Side-chain changes in a minibinder directed at a bacterial phosphatase

A surface that mixes acidic, basic and nonpolar side chains poses a chemical problem: a binder must cover the greasy groups while replacing the water that it strips from the polar ones. Such a surface was addressed here on 3-deoxy-D-manno-octulosonate 8-phosphate phosphatase from a Myxococcales bacterium, using a 69-residue minibinder. All structures and outcomes below were computed, and they remain plausible predictions that no measurement has checked.

Target sequence: MKTPPFHITRAQVAARASRVRLVLVDNDGTLTDGQCYYTARGEEMKVYSLRDGIGVQLLREAGVETAIVSREASEIAARRAETLKLPYTFLGVENKLEHLAQIEATTGFKRDVMAYMGDDVGDLEIMRALSAVSLVGTPADGHGLLRDHAHFISDKPGGHGAFRAFAEWLLAWRA

Starting binder sequence: MRTRKEAARALAELIAEFLYEKGLHDEDGDPPSVDYTDSGGVFLEAEEETVDFLLSNPEFRRRKRERLR

Structure prediction before any mutation:
């Protein structure tokens, strides 16, 4: 069951959706299912949804870019960003909220045009901050604390189309 | 002795080969998007059903053990 937008009206959702120019997204547990896939030699594999790639393309067609923001400095996440042709990628970010000023400086966008999607407690502080000025979402299997603060809760779990669902929801308000 | 990068490359190649052999490639005959990194990571982009098939398949698990021995 979807939770209604927290503390904002439908008119506010539409107004905020119309301003979005950048969607910040966590990698593990949001673009992936959060599972660790290892070989006996320690090689790591991350698995991404084709559906989420379509979500990135749909946003781009509407003038909205996507950027990965991850605490992990993952070469795999960097490769995903490269294949999606993302103009911005922020890896190895210890504290996402504290890094937000650097994201604004690098992209030239203000935070009130930045939507966010994340799945775990490391996303809580940045999601709270962005929920005040923009729109935030979480996958179906997102942490309970995030679900309490999200404007959108996807009906898809992380790595299984959750991001595309958020993208389509944002775009539906802009029509 | 195989490096992390060489092992990741071998795994990525096996995934591509295996899915192609099972008819799980795009309309142009290309394998699903799979690649590897210098530090020995593997990237896979596929439909959920394809991933479930791959990861649960006993033949794939056997070939992975053999290829990465």

Each design was made from, and compared with, the best one so far, called the working design. Changes always refer to binder residues. The starting sequence, which the model could not place reliably on the target, was the first working design.

The first design combined D35Q+G40Y, in the binder's first and second strands. Neither original residue had contacts that could be assigned. The variant was predicted to bind more weakly and was set aside. Its placement was also uncertain, so the structure offered no explanation.

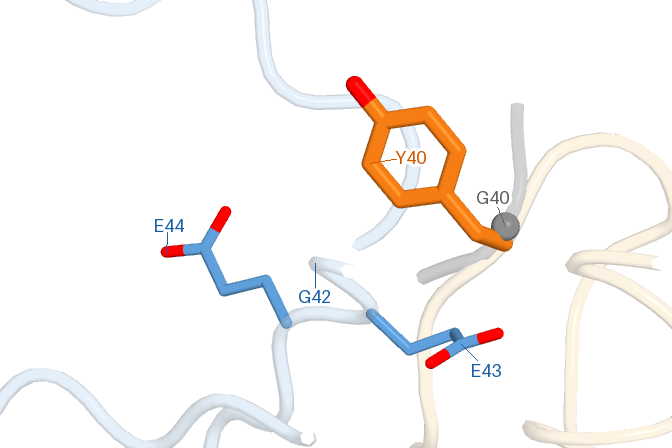
G40Y near target Gly42, Glu43 and Glu44, with the old side chain gray, the new one orange and target residues blue. These views use one predicted model apiece and draw its polar contacts as dashes; a bond that most other predictions lack is treated as absent in the text.

Next, E45A shortened a second-strand glutamate whose surroundings were likewise undefined. The modelled interface improved, and this became the working design. Ala45 lay in light contact with the target's Tyr48, Leu50 and Arg80. A methyl group probably fitted this partly nonpolar spot more easily than a longer, charged side chain.

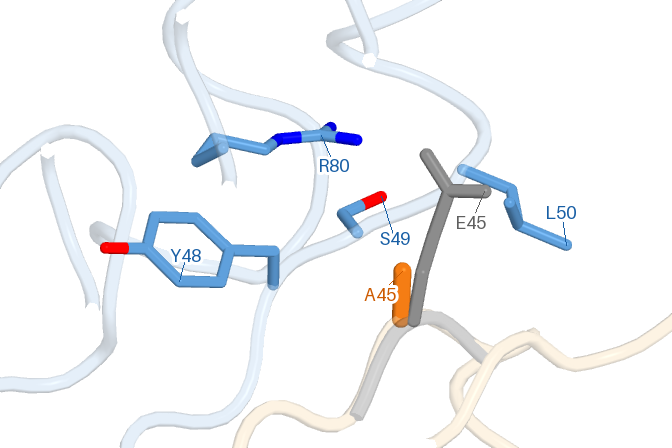
E45A with target Tyr48, Ser49, Leu50 and Arg80.

In E48R+F60Y, the second-helix Glu48 had rested against target His160, while Phe60 in the third helix had no persistent target contact. Predicted affinity increased, and both changes were kept. Arg48 stayed against His160, hydrogen-bonded to it and formed a salt bridge with target Asp33, although binder Leu44 lost its packing with target Val47. Tyr60 remained out of steady contact. Reversing the charge beside an aspartate was the likelier source of the gain, but it was not tested alone.

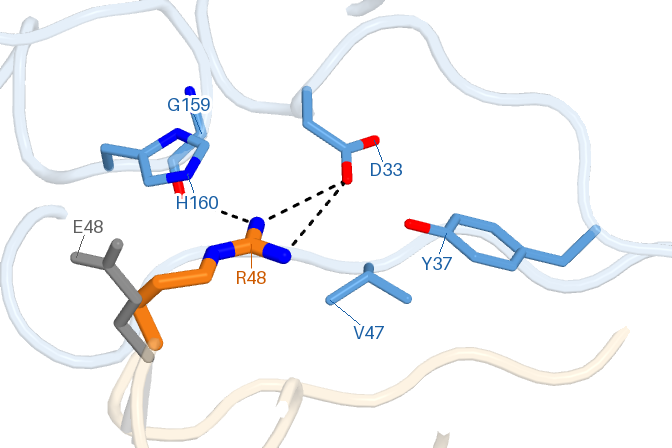
E48R with target Asp33, Gly159 and His160.

L68H replaced a leucine near the end of the third helix that only grazed target Arg41. This design was expected to be a much weaker binder and was dropped. It no longer had a well-defined binding position. The leucine's faint contact did not account for so large an effect, though a polar ring may have been a poor substitute for its nonpolar surface.

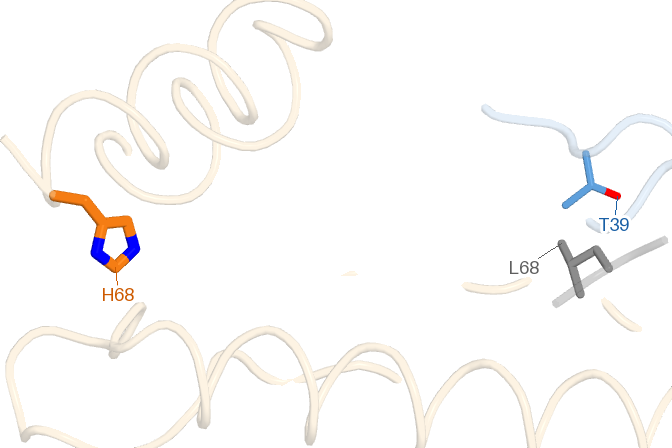
L68H overlaid on the earlier pose, beside target Thr39.

R4H+E47D altered two charged residues. Arg4, in the first helix, had hydrogen-bonded to the backbone of target Gly42, and the loop residue Glu47 had lain against target Arg51 in a salt bridge. The modelled interface deteriorated sharply, and the pair was discarded. No dependable pose remained. Aspartate keeps the charge but is one carbon shorter and may have fallen short of Arg51, although the two changes could not be separated.

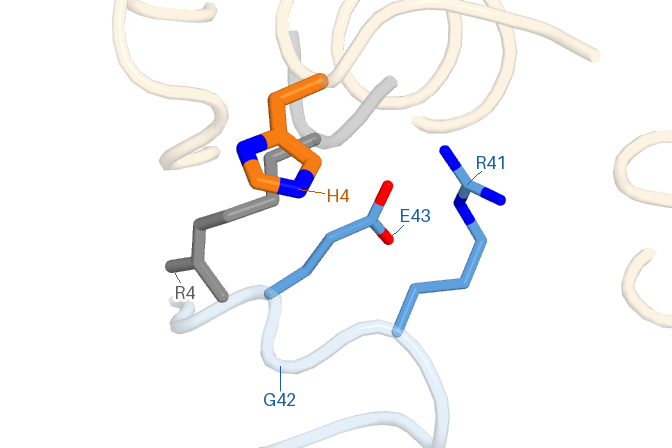
R4H with target Arg41, Gly42 and Glu43.

The following design carried R2M+V51A+K64M. Arg2, in the opening loop, had brushed target Arg41; Val51, in the second helix, had packed against target Val47; and Lys64, in the third, had just reached target Thr39. The combination was predicted to bind more tightly and became the working design. Met64 now sat against Thr39, and binder Asp35 gained packing with target Arg79, while Met2 and Ala51 touched the old partners only lightly. Added nonpolar contact and one less positive charge near Arg41 may have contributed, but no single change could be credited.

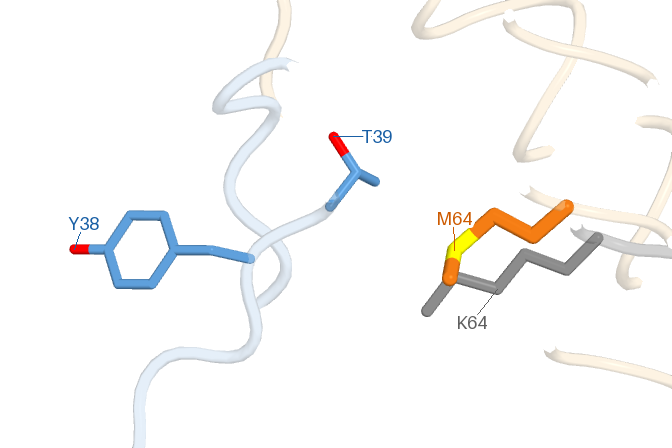
K64M with target Tyr38 and Thr39.

R4H was then paired differently, in R4H+F43I. By this stage Arg4 had no lasting target contact, whereas Phe43 in the second strand lay against the target's Tyr48, Ile76, Arg79, Arg80 and Thr83. The pair was expected to help and was carried forward. His4 hydrogen-bonded to target Glu43, and Ile43 retained packing with Tyr48, Ile76 and Arg79. Binder Leu44 regained target Val47, while Met64 lost Thr39. Isoleucine favors strand geometry and may have seated this segment better despite reaching fewer residues. The tolerance of His4 also pointed to E47D as the earlier liability, although the background sequence had since changed.

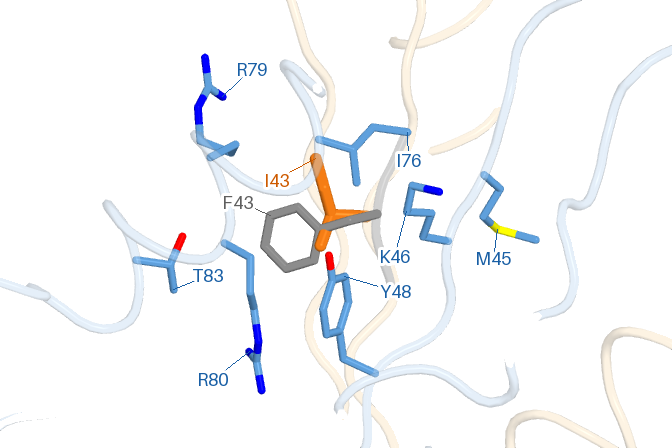
F43I with target Tyr48, Ile76, Arg79, Arg80 and Thr83.

V42K+L55D put charges at two nonpolar positions. Val42 had paired its backbone with target Glu44 and Lys46 and rested on target Met45, and Leu55 in the second helix had packed against target Tyr37. Predicted affinity decreased greatly, and neither change was kept. The binder could not be positioned with confidence. Either charge would probably have been costly to bury against a methionine or an aromatic ring.

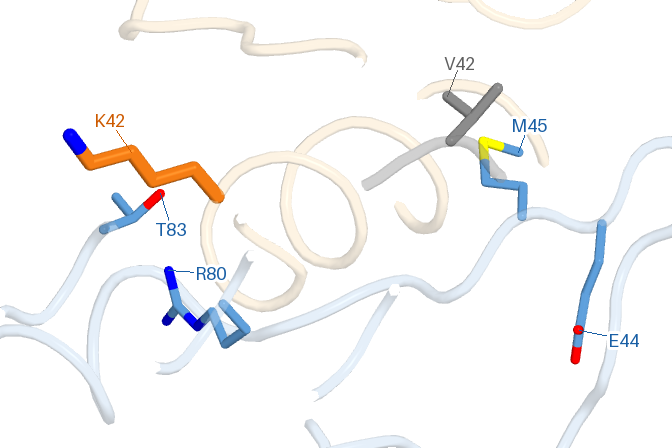
V42K overlaid on the earlier pose, with target Glu44, Met45, Arg80 and Thr83.

With A45R, a long basic side chain replaced the alanine that skimmed the target's Tyr48, Leu50 and Arg80. The change was expected to hurt, and alanine was retained. Arg45 packed against Leu50 but brought its positive charge close to Arg80. Binder Leu44 and Glu47 gained packing with target Met45 and Leu50, respectively, while binder Asp35 lost its packing with target Arg79. Repulsion may have outweighed the added contact. Since glutamate had also fared worse than alanine here, small size appeared to matter as well as charge.

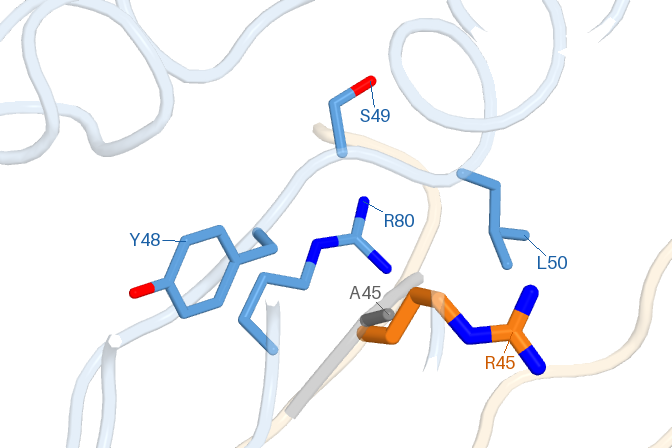
A45R with target Tyr48, Leu50 and Arg80.

A7F+T37L+A45L enlarged three side chains. Ala7 in the first helix had sat against target Arg41 and Glu43. Thr37 in the first strand had hydrogen-bonded to target Glu75 and packed against it and Ile76, and Ala45 had its light contacts around target Leu50. The design was predicted to bind far more weakly and was abandoned. Its pose was unresolved. Crowding at either alanine site, loss of the threonine hydroxyl, or both could have been responsible.

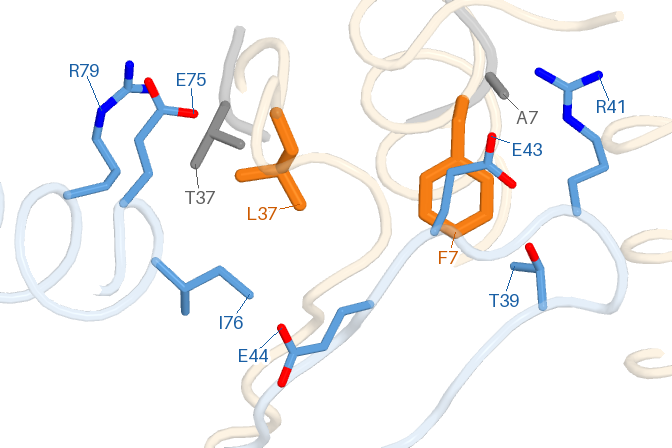
T37L and A7F overlaid on the earlier pose, with target Arg41, Glu43, Glu75 and Ile76.

G40H added a side chain to the second-strand glycine, which had made marginal contact with target Glu43 and Glu44. The modelled interface deteriorated severely, so glycine stayed. The model found no settled placement for this variant. Glycine may have permitted a tight fit, or a backbone shape at the start of the strand, that larger residues could not match.

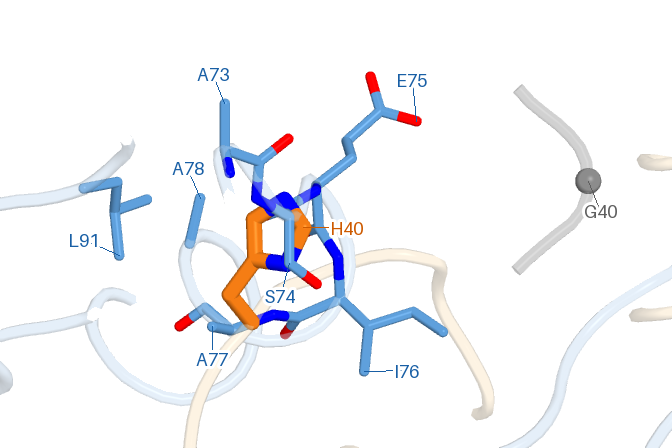
G40H overlaid on the earlier pose, with target Ser74, Glu75 and Ile76.

A7R+G40R introduced arginines where Ala7 had nestled against target Arg41 and Glu43 and where Gly40 had approached target Glu43 and Glu44. A much weaker binder was expected, and the working design was unchanged. No reliable contacts could be read. The nearby glutamates might have welcomed positive charge, but the result agreed with the earlier designs in suggesting little room at one or both positions.

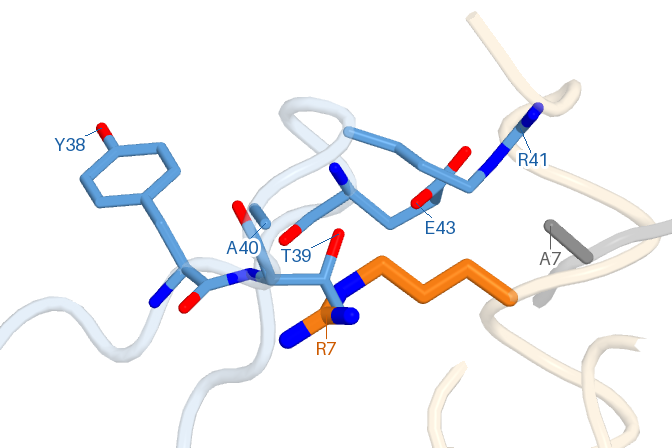
A7R overlaid on the earlier pose, with target Thr39, Arg41 and Glu43.

Y36T+L44M+L55A involved both strands and the second helix. Tyr36 had hydrogen-bonded through its backbone to target Arg79. Leu44 had paired with the backbone of target Lys46 and Tyr48 and packed against target Val47, and Leu55 had covered target Tyr37. Predicted affinity fell steeply, and the set was rejected. The binding position became indeterminate. Backbone bonds can survive substitution, so lost side-chain packing, against the target or within the binder, was a plausible cause.

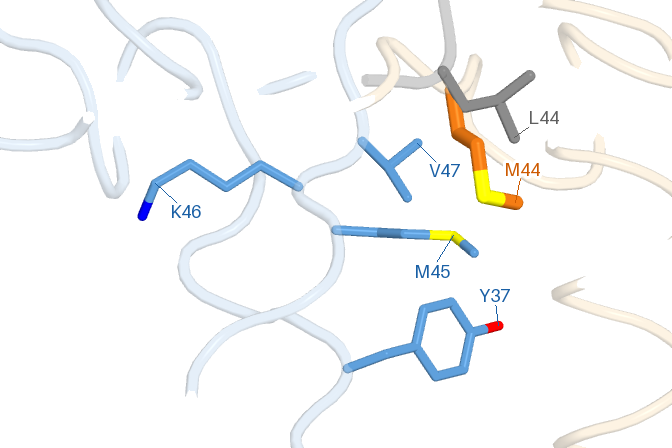
L44M with target Tyr37, Met45, Lys46 and Val47.

In A8E+R48M, the first-helix Ala8 had been at the edge of contact with target Glu43, while Arg48 had lain against target Asp33 and His160 and formed a salt bridge with the aspartate. These changes were expected to hurt substantially and were not adopted. The complex lacked a trustworthy pose. Methionine could not supply the salt bridge, and Glu8 would have brought an acid near another acid; either could explain the loss.

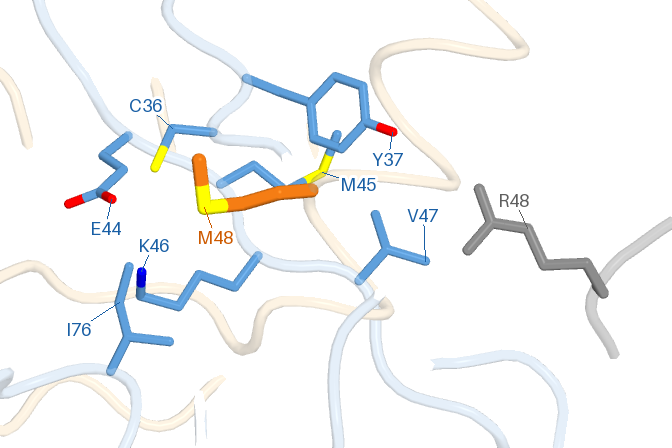
R48M overlaid on the earlier pose, with target Cys36, Tyr37 and Val47.

H4Y+T37N exchanged two hydrogen-bonding residues for others. His4 had bonded to target Glu43, and Thr37 had bonded to target Glu75 while packing against it and Ile76. The variant was predicted to bind much more weakly and was not retained. It could not be placed with any certainty. Both replacements can donate hydrogen bonds, so reach and shape probably mattered: tyrosine is longer than histidine, and asparagine lacks threonine's methyl group and strand preference.

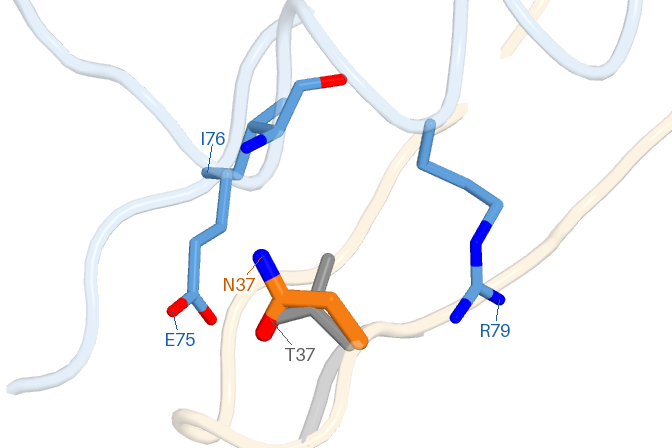
T37N with target Glu75, Ile76 and Arg79.

The best design overall was therefore the one produced by R4H+F43I, which differed from the start by R2M+R4H+F43I+E45A+E48R+V51A+F60Y+K64M. It had a confidently modelled interface and was expected to be a far stronger binder than the starting sequence.

Final binder sequence: MMTHKEAARALAELIAEFLYEKGLHDEDGDPPSVDYTDSGGVILAAERETADFLLSNPEYRRRMRERLR

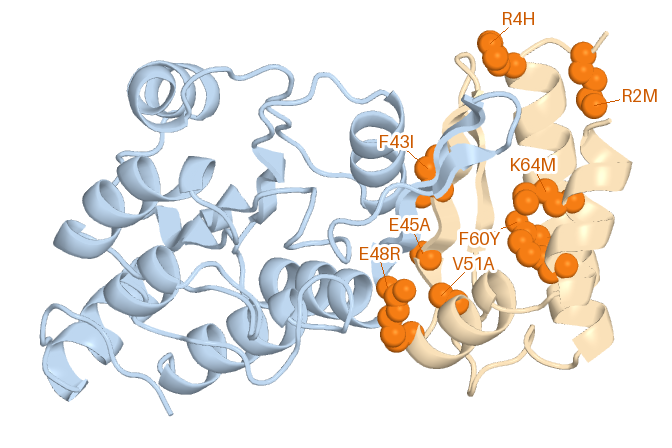
The final complex, with the target pale blue, the binder pale orange and side chains that differ from the start shown as orange spheres.

For this target, the predictions favored a binder strand whose Val42, Leu44 and Ala46 paired through their backbones with the target segment from Glu44 to Leu50. Nonpolar side chains flanked this pairing: binder Val42 on target Met45, Ile43 on Tyr48, Ile76 and Arg79, Leu44 on Val47, Leu55 on Tyr37, and Leu68 on Thr39. Around it, they favored matched polar partners, with binder Arg48 at target Asp33, Glu47 at Arg51, Asp35 at Arg79, His4 at Glu43, and Thr37 and Ser39 at Glu75.

The predictions also favored small residues at binder positions 7, 40 and 45. They argued against bulk at those sites, positive charge beside target Arg80, charged or polar replacements for the packing residues, and shortening or neutralizing the salt-bridging side chains. The preferences at positions 40, 45 and 68 rested on single changes, whereas the others were inferred from combined changes and modelled contacts.